User: The target is a DUF5615 domain-containing protein from Planctomycetaceae.

Target sequence: MKWLVDAQLPKRLSERLNELGQDSIHTLELPEANRTTDDQISQIADGQNRAVVSKDSDFLDSHLVTGSPKQFLWVKTGNLSNNALLTLFENKLIELESAFQQVDCVELTQADLILHQ

Starting binder sequence: DELLSDEEVKRILIALLKALRKGEISEEEAIRILEEIFKRAPSPEGEIIVLKIRRYIIRFRNGNIPRIVQ

This is the structural model for those sequences.
Amino acid sequence: MKWLVDAQLPKRLSERLNELGQDSIHTLELPEANRTTDDQISQIADGQNRAVVSKDSDFLDSHLVTGSPKQFLWVKTGNLSNNALLTLFENKLIELESAFQQVDCVELTQADLILHQ
Amino acid sequence: DELLSDEEVKRILIALLKALRKGEISEEEAIRILEEIFKRAPSPEGEIIVLKIRRYIIRFRNGNIPRIVQ
């Protein structure tokens, strides 16, 4: 899948996704880097057919009401180390791809994927 | 009274969802507010969005959102 990882998440997550055969970019790679607004993130992701990956529930609310971002992964893993976060994504990647074939918004917890529709 | 614009409907719905998540309003209060927004929606598209959000809140409250464990 194609991903756009928000600046609140580690750049290493985007790099790990690419190592796993995905097409991921991180917000820091964008022209405005950490000044990129949530609306700009959503517009860029939608224009490039990427799912936005973020801890920020503002993207969920916008997705539900406006339809942008078109695809959203809501990260609700709590207090994970960066290494534990990367391991979780690696272990869940097949399920994440399967979930986005069914819905456009997925919530990731330490235990579950929750399919929002 | 007066109809809302489509942009006002969207702004109010986003604010409603934020307030609900923060626990500032109850699910019952949210449903009542959605009924008022529906009456004042300016278009069928606005009405459809309001009904979609209402269904989302009801499904999430009842735990009827599908889950994939592990």

Reply: All structures and binding effects here come from computation, not measurement.

User: What does R21N do to the starting binder?

Reply: Its predicted effect is negative. Arg21, in the binder's first helix, forms a salt bridge with target Asp61 and both touches and hydrogen-bonds to Ser57. The shorter, neutral asparagine keeps only a hydrogen bond to Asp61, and binder Lys18 loses its salt bridge to target Asp58. This acidic patch seems to suit a long, positive side chain. The starting design remains the reference.

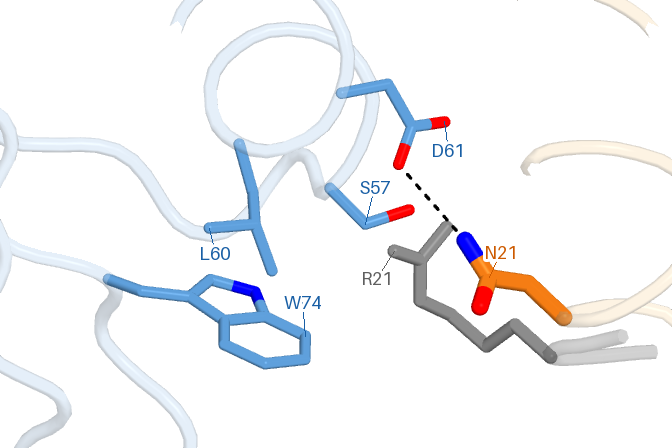
R21N beside target Ser57 and Asp61, with the old side chain gray, the new one orange and target residues blue. These views use one predicted model apiece and draw its polar contacts as dashes; some don't hold up in repeat predictions, and the text doesn't count them.

User: What about K18L, in the same helix?

Reply: The predicted effect is strongly negative. Leucine cannot replace the salt bridge from Lys18 to target Asp58, and only grazes Asp58 and Asp61. Binder Ile49 gains contact with target Val65, but binder Leu17 comes off target Leu64. Leaving the aspartates with a nonpolar neighbor instead of a countercharge probably explains the cost.

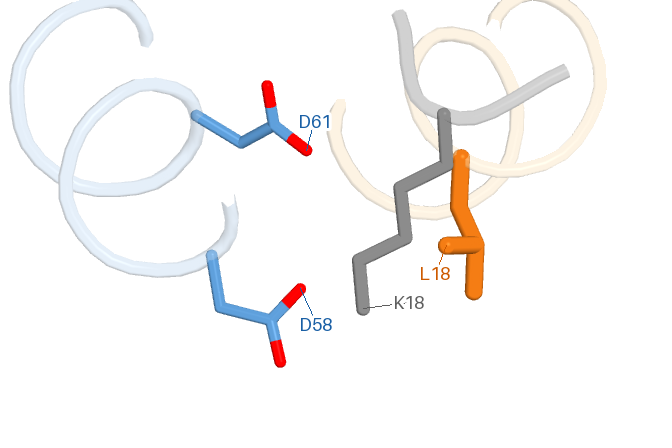
K18L with target Asp58 and Asp61.

User: And R21A/R67H together?

Reply: The pair has a negative predicted effect. Ala21 gives up the arginine's hold on target Ser57 and Asp61, and binder Leu17 loses target Leu64. On the binder's strand, His67 rests against target Asp112, Leu113 and Ile114, which Arg67 only skims. Losing Arg21 is a plausible cause, given R21N, but the substitutions cannot be separated.

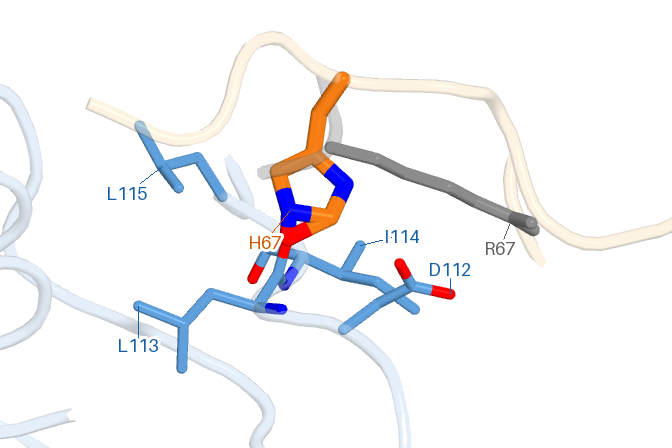
R67H with target Asp112, Leu113 and Ile114.

User: How does I49Y fare?

Reply: It has a large negative predicted effect. Ile49, in the binder's third helix, hardly reaches target Val65, whereas tyrosine packs against it. That added contact does not explain the result, though a bulky ring with a polar tip may fit poorly here.

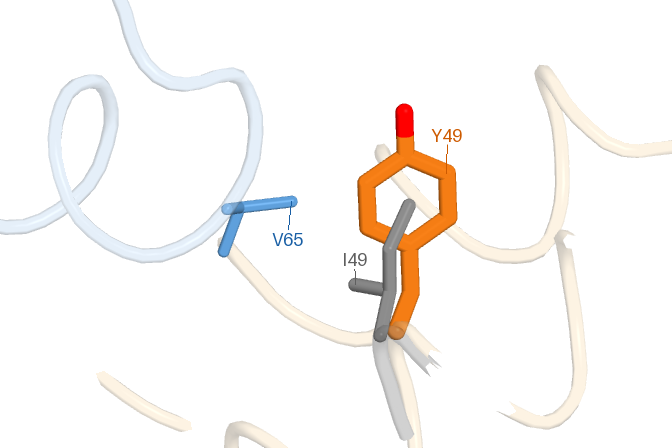
I49Y beside target Val65.

User: What happens with K10R/I49L?

Reply: The predicted effect is positive, and this variant becomes the reference. In the first helix, Arg10 lies against target Val65 as lysine did. Leu49 now packs on that valine too, while binder Ile53 loses touch with it. The binder's tail also gains contacts: Ile65 with target Leu115, Val69 with Asp112, and Gln70 with Lys92. Leucine may fit the valine better than isoleucine or tyrosine, but neither substitution can be credited alone.

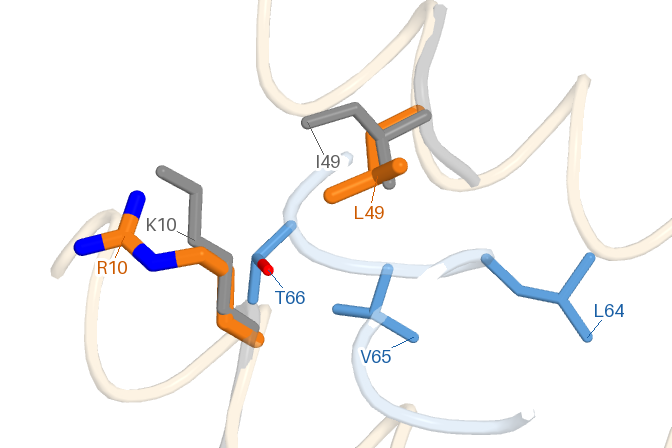
K10R/I49L near target Leu64, Val65 and Thr66.

User: What does I14G do to that reference?

Reply: The effect is predicted to be strongly negative. Ile14, in the first helix, covers part of target Val65, while glycine has no side chain and scarcely meets Val65 or Asp61. Binder Ile68 gains contact with target Leu113, apparently without compensating. Lost hydrophobic packing and glycine's tendency to loosen helices could both contribute.

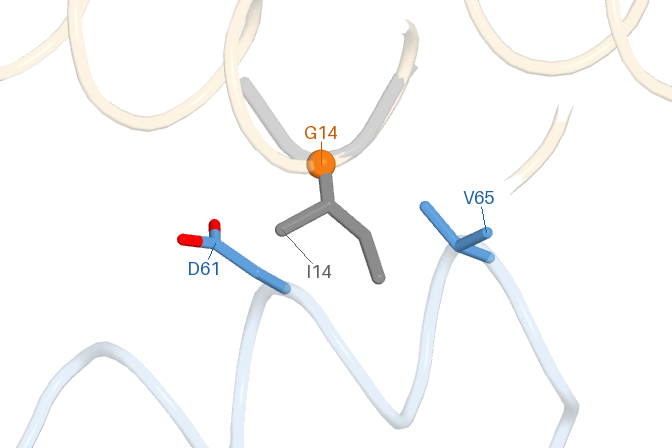
I14G with target Asp61 and Val65.

User: How about A15G/P66Y?

Reply: For this variant the predicted effect is negative. Binder position 15 has no lasting target contact either way. Pro66, in the loop before the binder's strand, packs on target Leu115 and shares a backbone hydrogen bond with it; tyrosine keeps only the packing. Binder Ile65 also leaves Leu115, Val69 leaves target Asp112, and Arg67 loses a salt bridge to that aspartate. Proline's rigidity may align the tail, though glycine could also weaken the first helix.

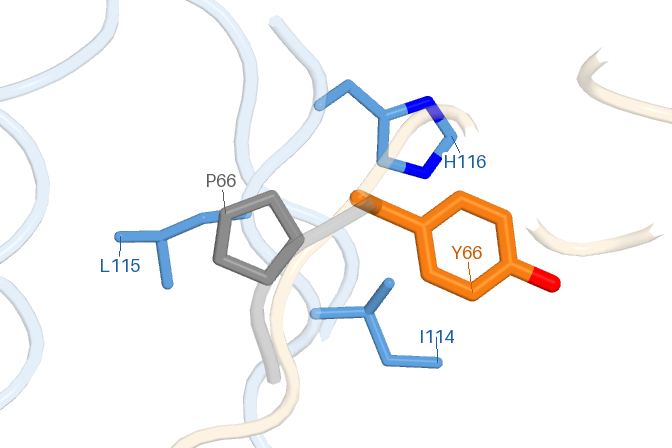
P66Y beside target Ile114, Leu115 and His116.

User: What comes of L17Y/V69H?

Reply: A strongly negative predicted effect, with no reliable bound arrangement. In the reference, Leu17 in the first helix sits against target Asp61 and Leu64, and Val69 on the strand touches target Asp112. Tyrosine might crowd the helical interface, but without trustworthy new contacts neither substitution can be singled out.

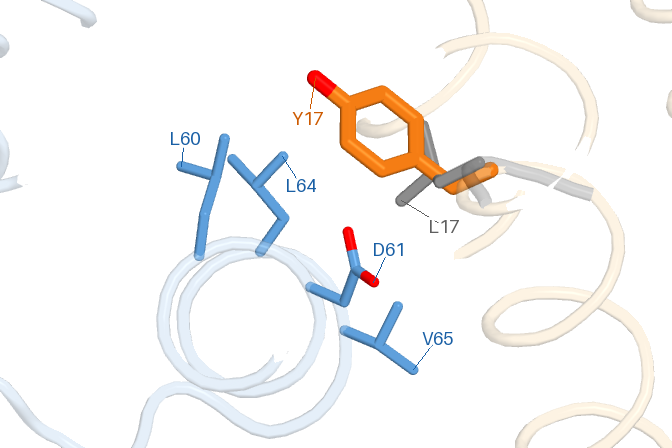
L17Y with target Leu60, Asp61, Leu64 and Val65.

User: And V69L alone?

Reply: The predicted effect is essentially neutral, so the reference keeps Val69. Leucine lies against target Asp112 just as valine does. An extra carbon presumably offers little beside a charged partner.

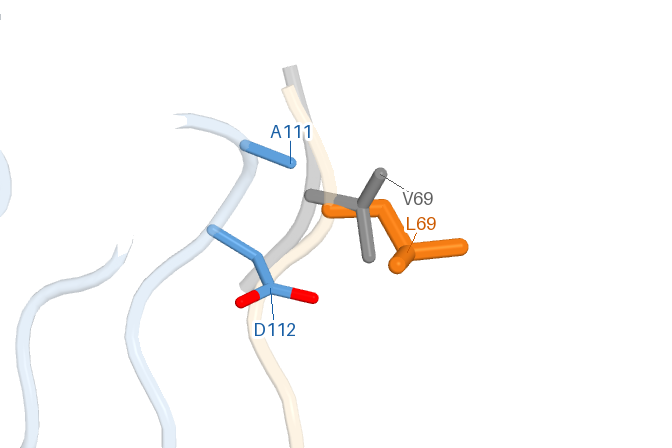
V69L near target Ala111 and Asp112.

User: What does R21Y do?

Reply: Its predicted effect is strongly negative. Tyrosine preserves the reference arginine's packing against target Ser57 and Trp74, but loses the Ser57 hydrogen bond and Asp61 salt bridge. Binder Leu17 also leaves target Leu64, Lys18 loses its bridge to Asp58, and Tyr56 its hydrogen bond to His116. Filling the space seems insufficient, and the rigid ring may displace its neighbors.

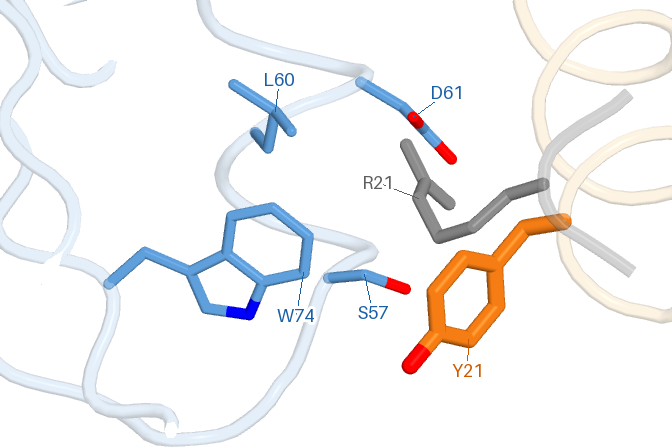
R21Y with target Ser57, Asp61 and Trp74.

User: What is the outcome of I14Y/Y56H?

Reply: Together they have a large negative predicted effect. Tyr14 extends beyond target Val65 to Asp61 and Ser62, while binder Leu13 loses Val65. In the third helix, His56 still packs on target Leu64 and His116 but lacks tyrosine's hydrogen bond to His116. Binder Pro66 and Val69 lose packing on target Leu115 and Asp112, respectively. Crowding at 14, the missing bond at 56, or both could be responsible.

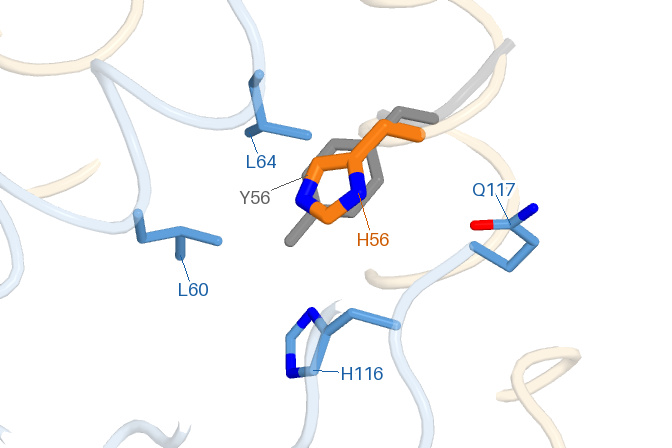
Y56H with target Leu64 and His116.

User: How does Y56Q compare with the reference?

Reply: Here the predicted effect is strongly negative. Glutamine hydrogen-bonds to the backbone of target Gln117, abandoning tyrosine's contacts with Leu64 and His116. The tail shifts: binder Ile68 and Val69 gain target Asp112 and Leu115, respectively, but Ile65 leaves Leu115 and Pro66 loses its backbone bond there. Binder Arg21 also comes off target Trp74. Tyrosine probably suits this site because it both spans Leu64 and His116 and offers a hydrogen bond.

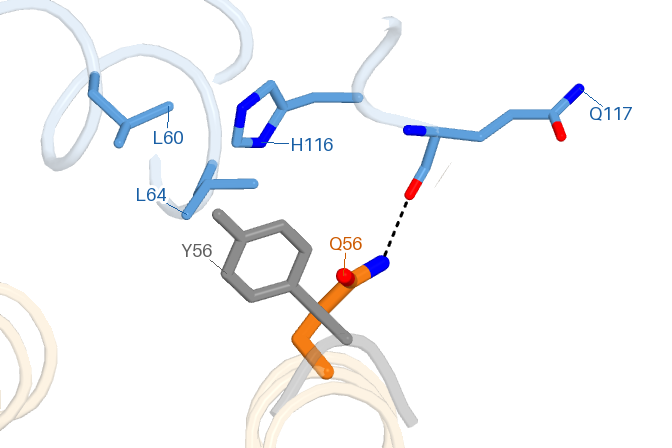
Y56Q near target Leu64, His116 and Gln117.

User: What about V69N?

Reply: The prediction is practically unchanged, and the reference stands. Asparagine trades valine's packing on target Asp112 for glancing contact with Glu95, Ala111 and Asp112, and binder Arg21 loses its hydrogen bond to target Ser57. Taken with V69L, this suggests the side chain at 69 contributes little.

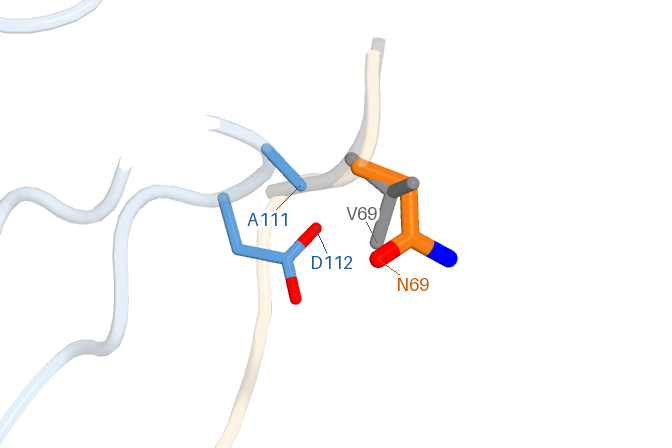
V69N beside target Ala111 and Asp112.

User: And the combination R21K/I53F?

Reply: The predicted effect is strongly negative, and no dependable complex emerges. Lysine keeps the charge that Arg21 offers target Asp61, but has less reach and fewer hydrogen-bond donors. Phenylalanine adds bulk in the third helix, where Ile53 meets target Leu64. Either could disturb the fit, so this does not show whether lysine alone would serve.

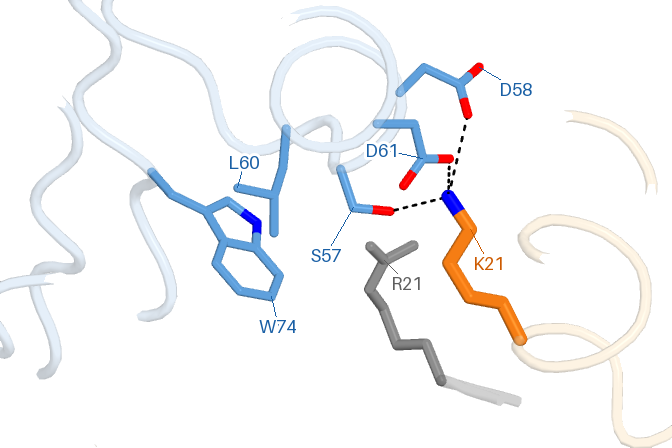
R21K with target Ser57, Asp58, Asp61 and Trp74.

User: What does R21H/Q70N change?

Reply: This pair's predicted effect is negative. His21 touches target Ser57 and hydrogen-bonds to Asp61, but loses the salt bridge, the Ser57 hydrogen bond and the Trp74 contact. At the binder's end, Asn70 gives up glutamine's contacts with target Glu95 and hydrogen-bonds to Lys92 and the backbone of Gln110 and Ala111. Meanwhile, binder Ile65 and Pro66 stop packing on target Leu115, and Val69 on Asp112. The new bonds apparently fail to offset the losses, though each substitution's share is unknown.

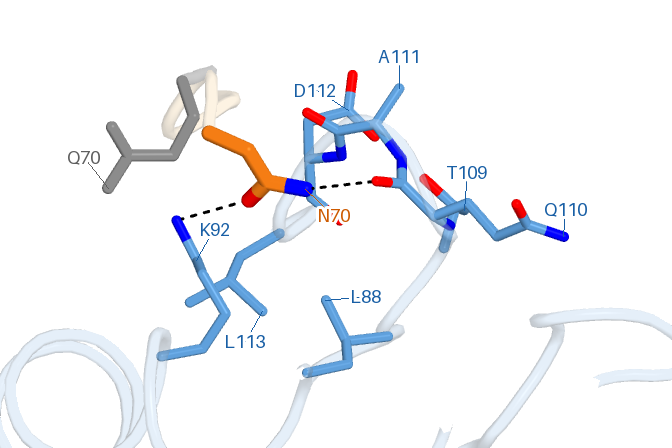
Q70N with target Lys92, Gln110 and Ala111.

User: How does I53T do?

Reply: It has a strongly negative predicted effect, leaving the binder without a credible docking position. Binder Ile53 packs against target Leu64, and threonine is similarly branched but smaller and polar. With no new contacts to inspect, a reasonable inference is that this site, or the binder's own fold, needs a well-fitting hydrophobic side chain.

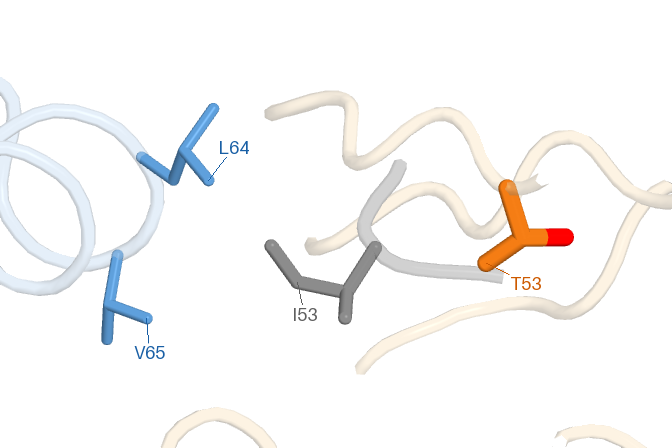
I53T laid onto the earlier design's pose, beside target Leu64 and Val65.

User: What happens with I65F?

Reply: The predicted effect is positive, making this variant the reference, with K10R/I49L retained. In the binder's loop, Ile65 packs only on target Leu115, whereas phenylalanine lies across Ile114, Leu115 and His116. Binder Ile68 also gains contact with target Glu95. The broad ring probably covers this end of the target's strand more fully.

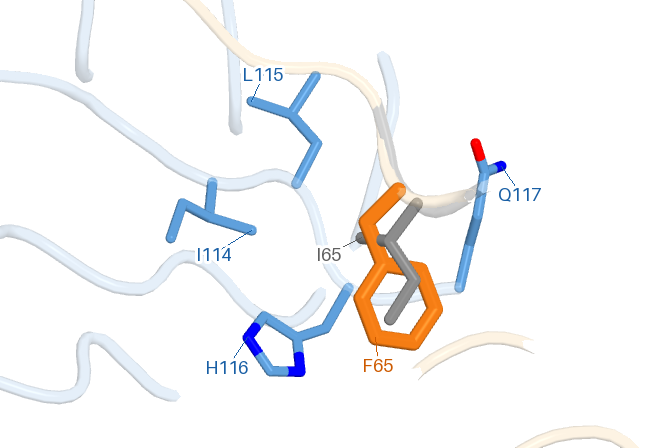
I65F against target Ile114, Leu115 and His116.

User: What does P66Y/V69L do on that background?

Reply: A large negative effect is predicted. Tyr66 spreads over target Ile114, Leu115 and His116 but loses proline's backbone hydrogen bond to Leu115. Leu69 slips from packing on target Asp112 to brushing it, Lys92 and Ala111. Binder Phe65 loses its packing on target Leu115, Arg59 on Gln117, and Ile68 on Glu95. Since V69L was neutral on the previous reference and both P66Y variants lose the same backbone bond, tyrosine is the likelier cause.

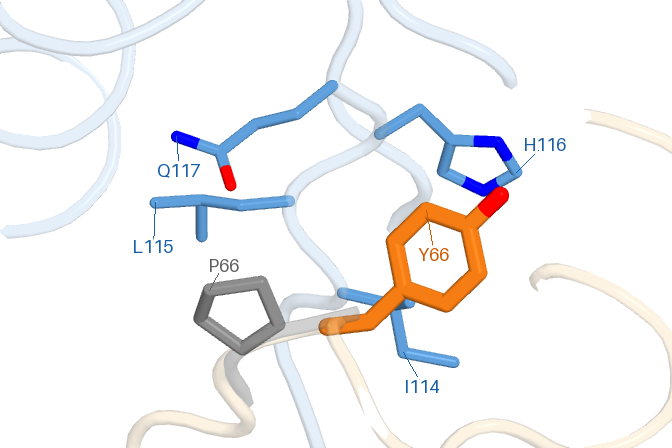
P66Y with target Ile114, Leu115 and His116.

User: And R59Q?

Reply: Its predicted effect is negligible, so the reference keeps Arg59. This arginine, in the third helix, rests on target Gln117 and hydrogen-bonds to its backbone, while glutamine barely reaches it. Contacts with the target's terminal residue may count for little because chain ends are often mobile.

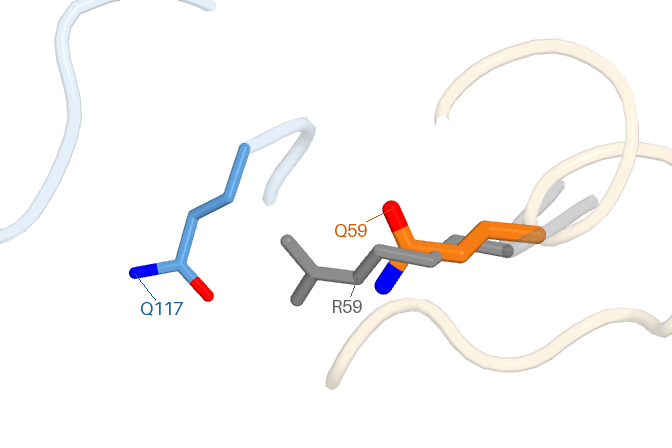
R59Q beside target Gln117.

User: Which design is best overall, and what does this target want?

Reply: The best carries K10R/I49L/I65F, with a confidently modelled interface and a large positive predicted effect relative to the start.

Final binder sequence: DELLSDEEVRRILIALLKALRKGEISEEEAIRILEEIFKRAPSPEGEILVLKIRRYIIRFRNGNFPRIVQ

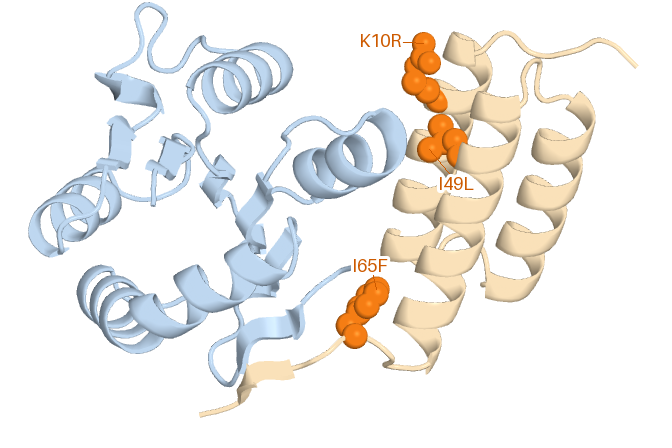
The whole final complex, with the target pale blue, the binder pale orange and side chains that differ from the start as orange spheres.

The predictions favor positive side chains facing the target's acidic patch: binder Lys18 for Asp58, and Arg21 for Asp61 and Ser57. Around target Leu64 and Val65, they favor aliphatic packing from binder Ile14, Leu17, Leu49 and Ile53, with Leu13 and Arg10 alongside, although Arg10 and Leu49 are supported only as a pair. Binder Tyr56 links target Leu64 and His116 with its ring and a hydrogen bond.

Along the target's last strand, they favor a broad aromatic ring at binder position 65 and proline at 66, with backbone bonds from Pro66, Ile68 and Gln70 to target Leu115, Leu113 and Ala111. Binder positions 59 and 69 appear more tolerant.

The predictions argue against removing the charges at binder positions 18 and 21, glycine at 14, threonine at 53, glutamine at 56 and tyrosine at 49. Aromatic rings at 14, 17, 53 and 66 are also suspect, though each appears only alongside another substitution.